Researcher: Which surface of the bacterial 7,8-dihydroneopterin aldolase does this minibinder cover? Here are the sequences.

Target: MKIRLNEMVFYGFHGVNAEERSLGQRFIVSAVLHTNPTIDKTIRRLEDTIDYTKVYAEIKEIMESRQFYLLEDCANTIADKLLADFPLLEKLTICIQKPSVPIPGSLKSVEVILSRTRNNQEDNLSQ

Starting binder: MSEEERRLKAEIDALLRIEKALYRAYLSLKKKGGSEEDLEFIKEALKAVFKAEVRLYERLFRARRERERQ

Backbone model:
């Protein structure tokens, strides 16, 4: 199954720039989550699939309670946490957008995209 | 797109205009050597706007999910 969480917006203090870390800014996070399709017909209860409300809450906690110099590090941290907490998750893609600062001639927003497959991120758990 | 989603986007757009104006005001005042007290006032206003934006974006996210389930 594929579950898409589009355009989750958080107030965060990420970046190397002093004003970014002091004032904060909006960050836009999107996620694509993949589970094994062979279990799709057996899903009856919330614990049989990924509870995307819990996924949202975990991303929110990371985005709002942590400070990262690099968005790449933030994306890696989100991916590690989701893979650890959601055993049904086989693959994910995390996209983090930082909107441009409203300064004349400012650049467009910056976007970091990270894809992970469970086997690429962890030793198979002992057992 | 639902009517609720459209309304939320319009409210968010209004807040985004305020955010950008406050952000510009902060940077301009800091560049001109404005007092720390005045800068702190703008910073608190900006924080409040960001928090309002996030709350509306969360409602928009939920409204989109509800429409997709139907």
């Amino acid at each position: 199954m594929k579950i898409r969480l589009n355009e989750m917006v958080f107030y965060g203090f990420h970046g190397v720039n002093a004003e970014e870390r002091s004032l904060g800014q909006r960050f836009i996070v999107s996620a694509v989550l993949h589970t094994n399709p062979t279990i799709d017909k057996t899903i009856r209860r919330l614990e049989d699939t990924i509870d995307y409300t819990k996924v949202y809450a975990e991303i929110k906690e990371i985005m709002e309670s942590r400070q990262f110099y690099l968005l790449e590090d933030c994306a890696n941290t989100i991916a590690d946490k989701l893979l650890a907490d959601f055993p049904l998750l086989e693959k994910l893609t995390i996209c983090i957008q930082k909107p441009s600062v409203p300064i004349p001639g400012s650049l467009k927003s910056v976007e970091v995209i990270l894809s992970r497959t469970r086997n690429n991120q962890e030793d198979n758990l002992s057992q | 797109m639902s009517e609720e989603e459209r309304r939320l986007k319009a409210e968010i757009d209004a807040l985004l205009r305020i955010e950008k104006a406050l952000y510009r005001a902060y940077l301009s005042l800091k560049k001109k050597g404005g007092s720390e007290e005045d800068l702190e006032f703008i910073k608190e206003a900006l924080k409040a706007v960001f928090k309002a934006e996030v709350r509306l974006y969360e409602r928009l996210f939920r409204a989109r999910r509800e429409r997709e389930r139907q």

Modeller: Its two helices lie across the target's strand around V9 and Y11, the stretch from S22 to R26, the helix bearing Y52 and Y56, and a patch near P102. All structures and outcomes here are model predictions, untested by experiment. Each trial is compared with the working design, the best so far.

Researcher: Does binding survive Y57A/R64K intact?

Modeller: No, it is predicted to weaken. In the starting binder, Y57 rests on target V9 and R64 forms a salt bridge with target E7. The variant has no reliable pose, so its contacts are unknown. Losing the ring may matter, but the two mutations cannot be separated. The starting design stays.

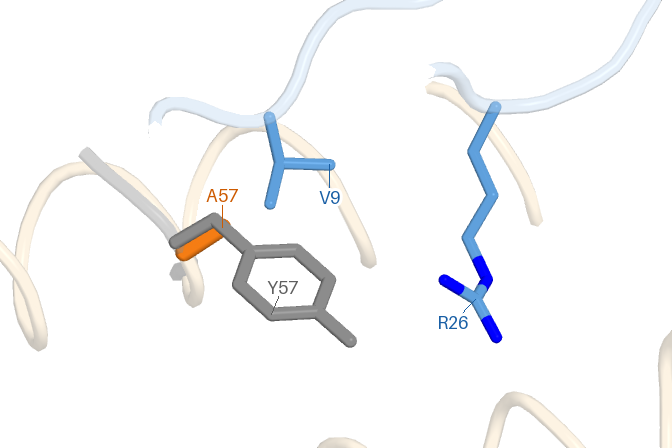
Y57A near target V9 and R26, with the old side chain gray, the new one orange and target residues blue. Each close-up shows one of several predicted models, with close polar atoms joined by dashes; the discussion ignores those that don't recur across predictions.

Researcher: Does V54S/F61W improve recognition of the target?

Modeller: Yes, predicted recognition improves. Binder position 54 trades packing against target F10 and Y11 for hydrogen bonds to K60 and E64. W61 keeps the phenylalanine's contacts with target M8 and Y56, reaches L5, and hydrogen-bonds to the N6 backbone, as an indole NH allows. Contacts around target P102 loosen. Either mutation could drive the gain, and both enter the working design.

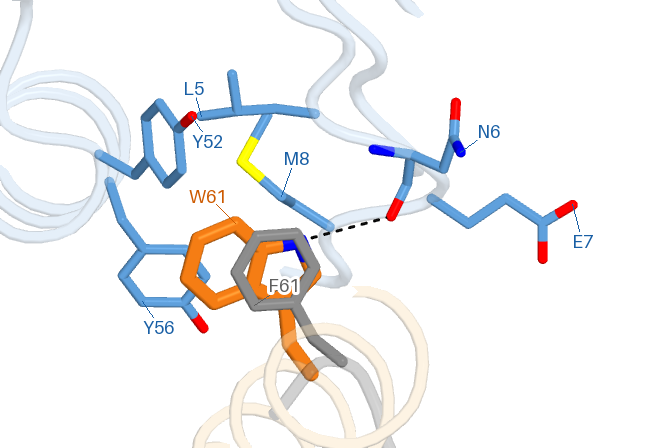
F61W among target L5, N6, M8, Y52 and Y56.

Researcher: Is F50Y a gain, a loss or neutral for binding?

Modeller: A predicted gain. The ring still lies against target Y11 and G24, but now also touches F13 and hydrogen-bonds to the backbone of L23 and G24. The added hydroxyl probably satisfies exposed backbone groups in this loop without sacrificing packing. Y50 is carried forward.

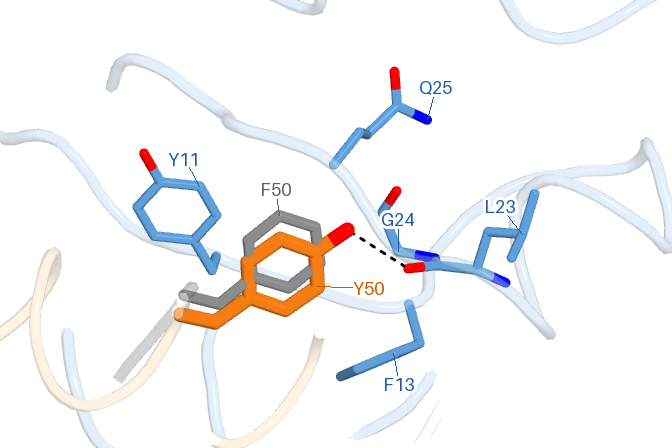
F50Y beside target Y11, F13, L23 and G24.

Researcher: Does K43L gain or lose affinity against the working design?

Modeller: It loses affinity in the model. Binder K43 hydrogen-bonds to target S22 and leans on L23. Leucine touches both, but its side chain cannot hydrogen-bond. That may contribute, though contacts with target P104 and R4 also disappear elsewhere. K43 stays.

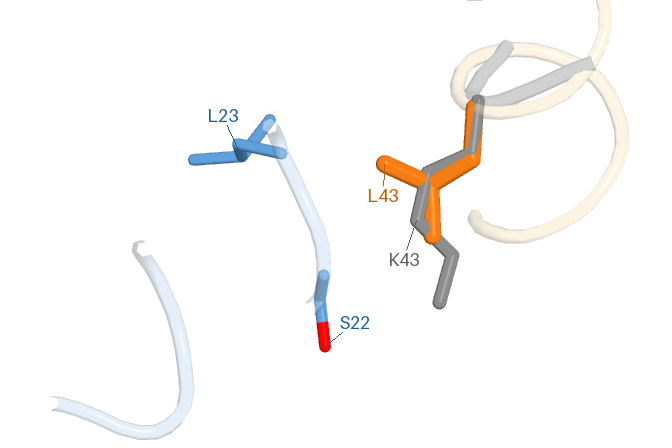
K43L next to target S22 and L23.

Researcher: Is Y23K, on the first helix, predicted to be the better binder?

Modeller: Yes, predicted better. The tyrosine packs against target L23 and I103 and hydrogen-bonds to the G24 backbone; lysine keeps just the hydrogen bond. Binder L27 moves from target P104 to L23, while polar links to target E19 and S22 vanish. An amine suits a backbone carbonyl, but these contacts do not readily explain the gain. K23 joins the working design.

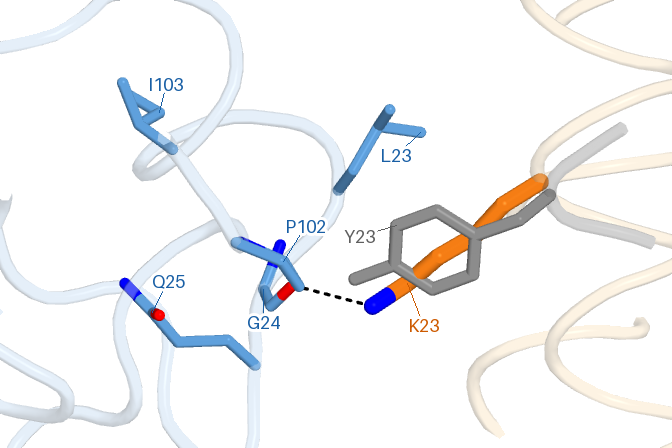
Y23K near target L23, G24, P102 and I103.

Researcher: Tell me what L16M/E53L/R62F does to affinity.

Modeller: It raises predicted affinity. Binder R62 only grazes target T53, whereas F62 settles against Y52, T53 and Y56, an aromatic patch suited to a ring. L53 keeps the packing on target Y11 but gives up the glutamate's hydrogen bond, and binder E19 now bonds to Y11 instead. M16, like leucine, hardly reaches the target. No mutation can take the credit alone, and all three are kept.

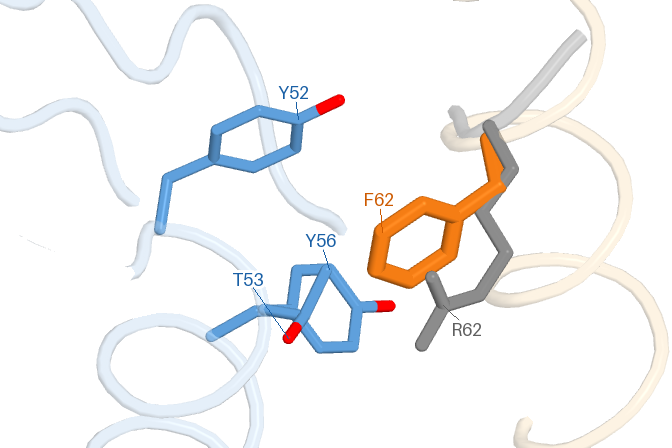
R62F against target Y52, T53 and Y56.

Researcher: Does binding survive R65E intact?

Modeller: Yes, predicted binding is about the same. Binder R65 hydrogen-bonds to target Y52 and the R4 backbone. Glutamate loses both bonds but still rests on Y52, while binder F62 slips off that ring. Those hydrogen bonds seem dispensable. With no gain, R65 stays.

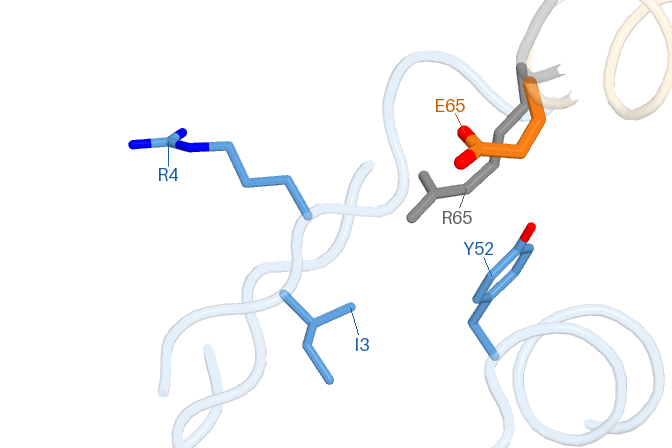
R65E near target I3, R4 and Y52.

Researcher: Does R55K improve recognition?

Modeller: No, predicted recognition is essentially unaffected. Either side chain merely brushes target K60, and the charge is conserved, so little changes locally. Binder L27 loses its contact with target L23 at no evident cost. R55 remains.

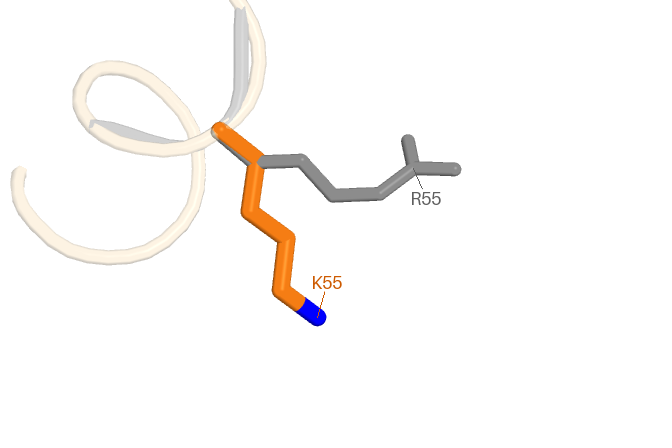
R55K, with no target residue close enough to be drawn.

Researcher: How would you label Y50V/E58F: gain, loss or neutral?

Modeller: A large predicted loss. V50 touches target Y11 and R26 but gives up the tyrosine's contacts with F13, L23 and G24, backbone hydrogen bonds included. F58 still meets target Y56 but cannot form the glutamate's salt bridge to K60. The pose shifts, and binder E19 leaves target Y11 for R26. Two anchors seem to fail together, so the blame cannot be divided. Neither mutation is kept.

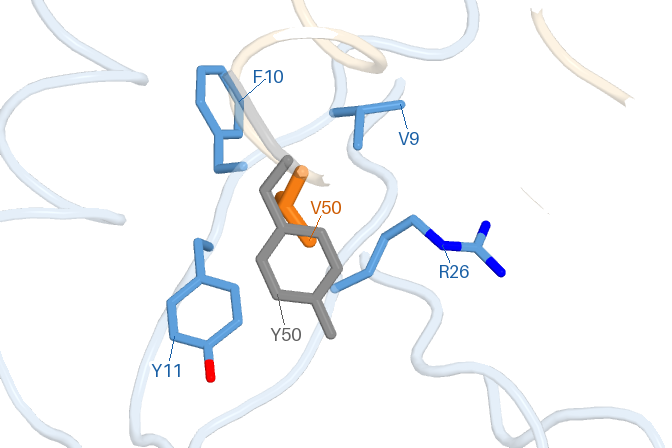
Y50V near target V9, F10, Y11 and R26, with the old binder laid onto the new pose.

Researcher: Explain whether R69W gains or loses affinity.

Modeller: Neither; predicted affinity is roughly conserved. Binder R69, near the end of the second helix, only skims target Y52, and tryptophan finds no lasting contact. A large ring presumably offers little without a surface to meet. The backbone hydrogen bond from binder S54 to target K60 also goes, apparently harmlessly. R69 stays.

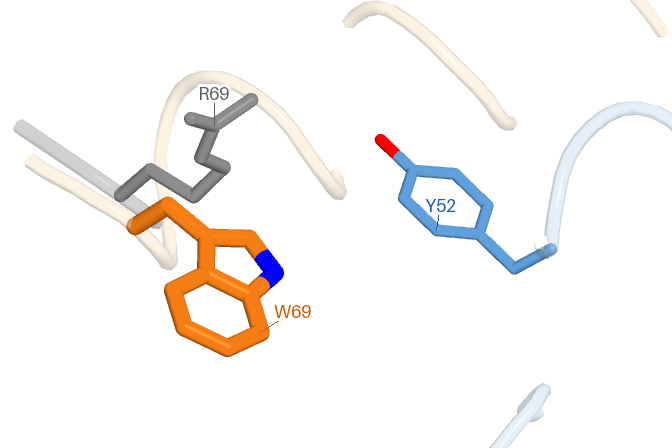
R69W near target Y52.

Researcher: Is Y26F predicted to be the better binder?

Modeller: No, predicted comparable. Both rings pack against target L23, which suggests that the hydroxyl adds little at this binder position. The working design keeps Y26.

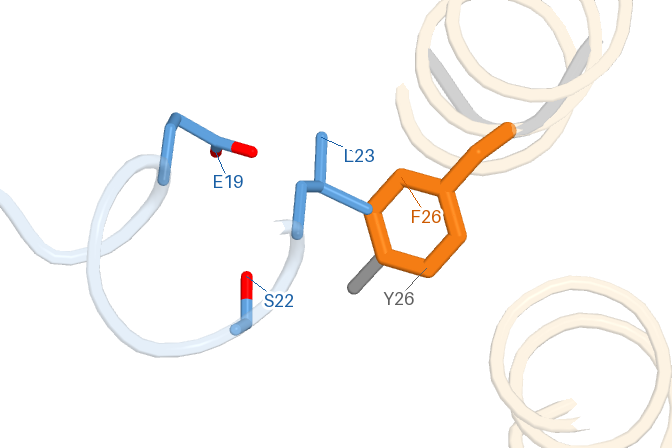
Y26F beside target E19, S22 and L23.

Researcher: What does K23V/F62V do to affinity?

Modeller: It sharply lowers predicted affinity. Binder K23, by now packed against target L23 as well as bonded to the G24 backbone, becomes a valine that scarcely reaches L23. V62 loses the phenylalanine's hold on target Y52, T53 and Y56. Valine is probably too short at these sites, and it also favors helices less, but neither mutation is isolated. Both are dropped.

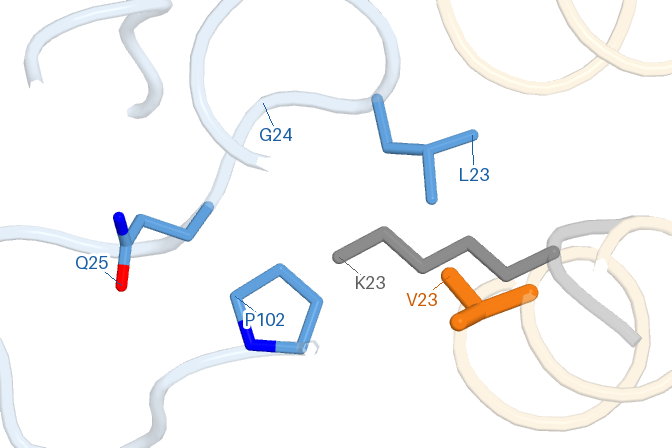
K23V near target L23, G24, Q25 and P102.

Researcher: Does binding survive E19W/Y26H intact?

Modeller: No, it weakens greatly in the prediction. Binder E19 packs against target Y11 and hydrogen-bonds to it, while tryptophan only grazes Y11 and the stretch from L23 to Q25. H26 still touches target L23. The pose shifts, costing contacts with target G24 and F13. The bulky indole may fit poorly, though the more polar histidine could share the blame. The working design is unchanged.

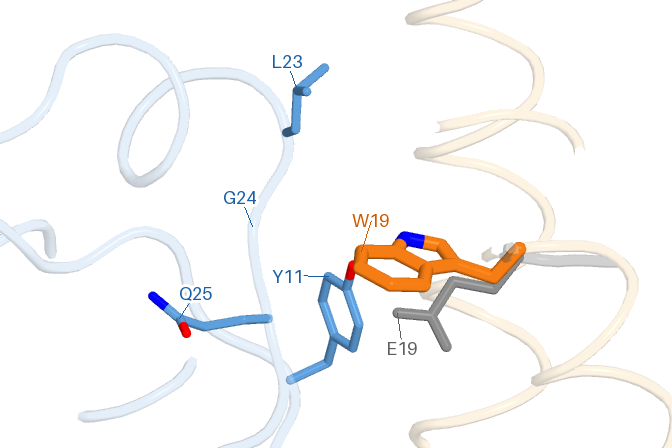
E19W near target Y11, L23, G24 and Q25.

Researcher: Does Y26M improve recognition?

Modeller: No, predicted recognition worsens. Methionine still contacts target L23, but neighboring binder L27 no longer does. That contact also disappears with the neutral R55K, so it is a weak explanation. Since phenylalanine is tolerated, a rigid hydrophobic ring may cover the leucine better than a flexible chain. Y26 stays.

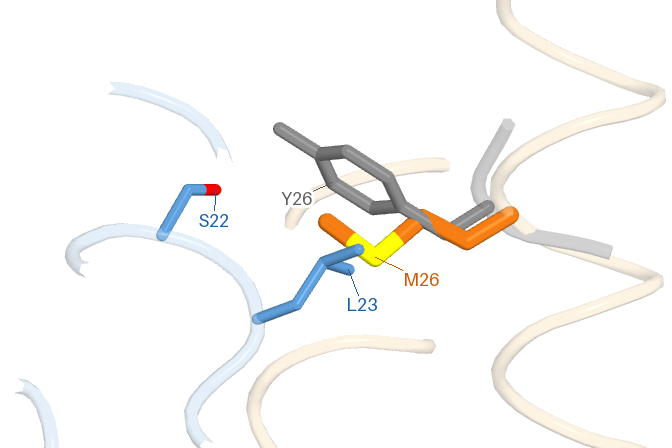
Y26M beside target S22 and L23.

Researcher: Gain, loss or neutral for L46E?

Modeller: A large loss, as modelled. Binder L46 packs against target L23, which glutamate hardly touches, and binder E19 also loses its hold on target Y11. A carboxylate is probably costly within the hydrophobic cluster around that leucine. L46 is retained.

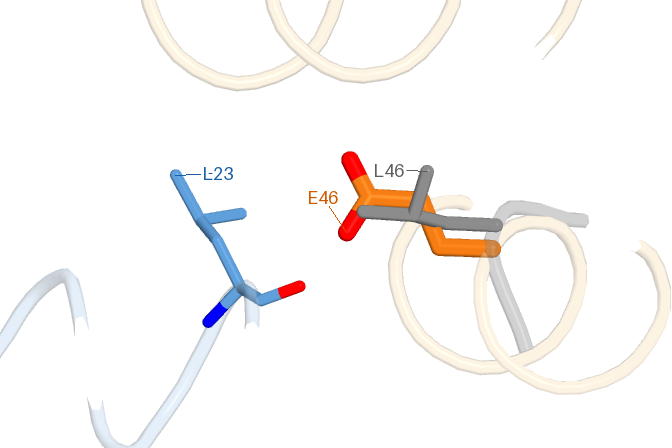
L46E next to target L23.

Researcher: Does R55E gain or lose affinity?

Modeller: Neither; computed affinity holds about level. The arginine's glancing contact with target K60 disappears, and glutamate forms no salt bridge to replace it, so charge here seems unimportant. Binder L46 also loses its packing on target L23, hinting that the harm from L46E involves more than that contact. R55 stays.

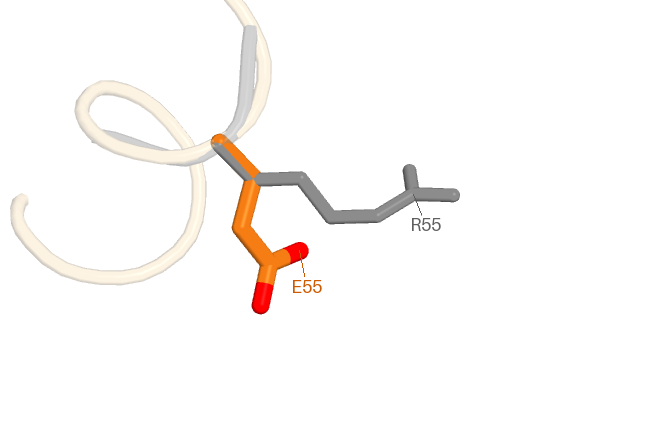
R55E, with no target residue near enough to be shown.

Researcher: Is E19W/L46G predicted to be the better binder?

Modeller: No, predicted far worse. It removes the glutamate that bonds to target Y11 and the leucine that meets target L23, and glycine may destabilize the second helix. No dependable pose emerges, so new contacts cannot be described. Both variants containing E19W fare badly, but it never appears alone. Neither mutation is kept.

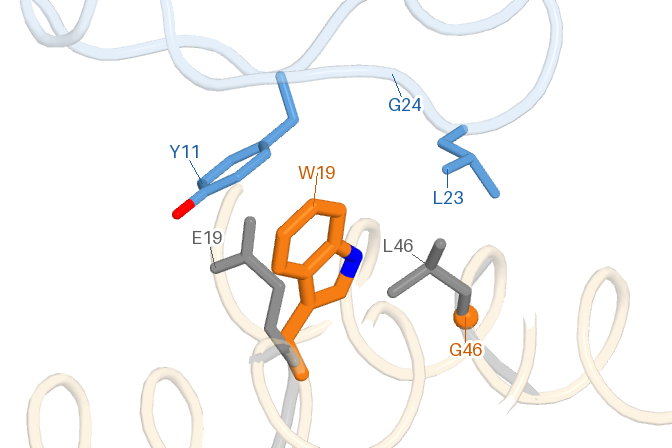
E19W/L46G near target Y11, L23 and G24, with the variant laid onto the earlier design's pose.

Researcher: Which design is best overall?

Modeller: The one carrying L16M/Y23K/F50Y/E53L/V54S/F61W/R62F. It is predicted to bind far better than the start, with a confidently modelled interface.

Final binder: MSEEERRLKAEIDALMRIEKALKRAYLSLKKKGGSEEDLEFIKEALKAVYKALSRLYERLWFARRERERQ

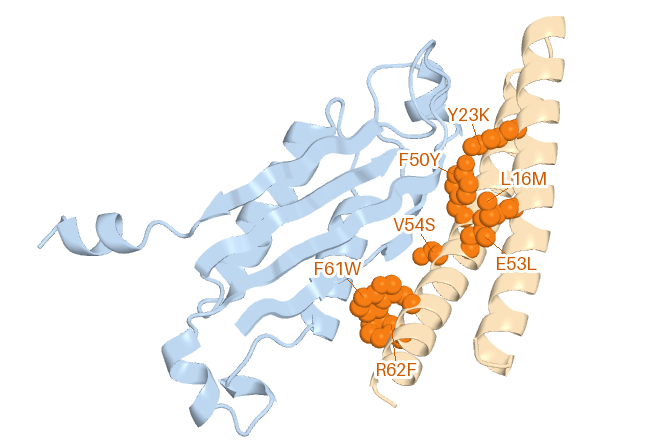
The whole final complex, with the target pale blue, the binder pale orange and side chains that differ from the start as orange spheres.

Researcher: So what does this target want from a binder?

Modeller: The predictions favor hydrophobic packing tied down by hydrogen bonds to the target's backbone. Around target L23 and G24, that means tyrosine at binder position 50, lysine at 23, tyrosine or phenylalanine at 26, and leucine at 46. Lysine also beats leucine at binder position 43.

Along target V9 and Y11, the best design uses binder Y57, L53 and the hydrogen-bonding E19. It covers the patch around target Y52 and Y56 with the large rings of W61 and F62, and meets target K60 with polar S54 and acidic E58. Support for these comes from combined mutations, so their individual importance is less certain.

Binder positions 55, 65 and 69 tolerate the substitutions tried. The predictions argue against a negative charge at binder position 46 and methionine at 26. More tentatively, they advise against adding bulk at 19 or shortening the side chains at 23, 46, 50, 57 and 62.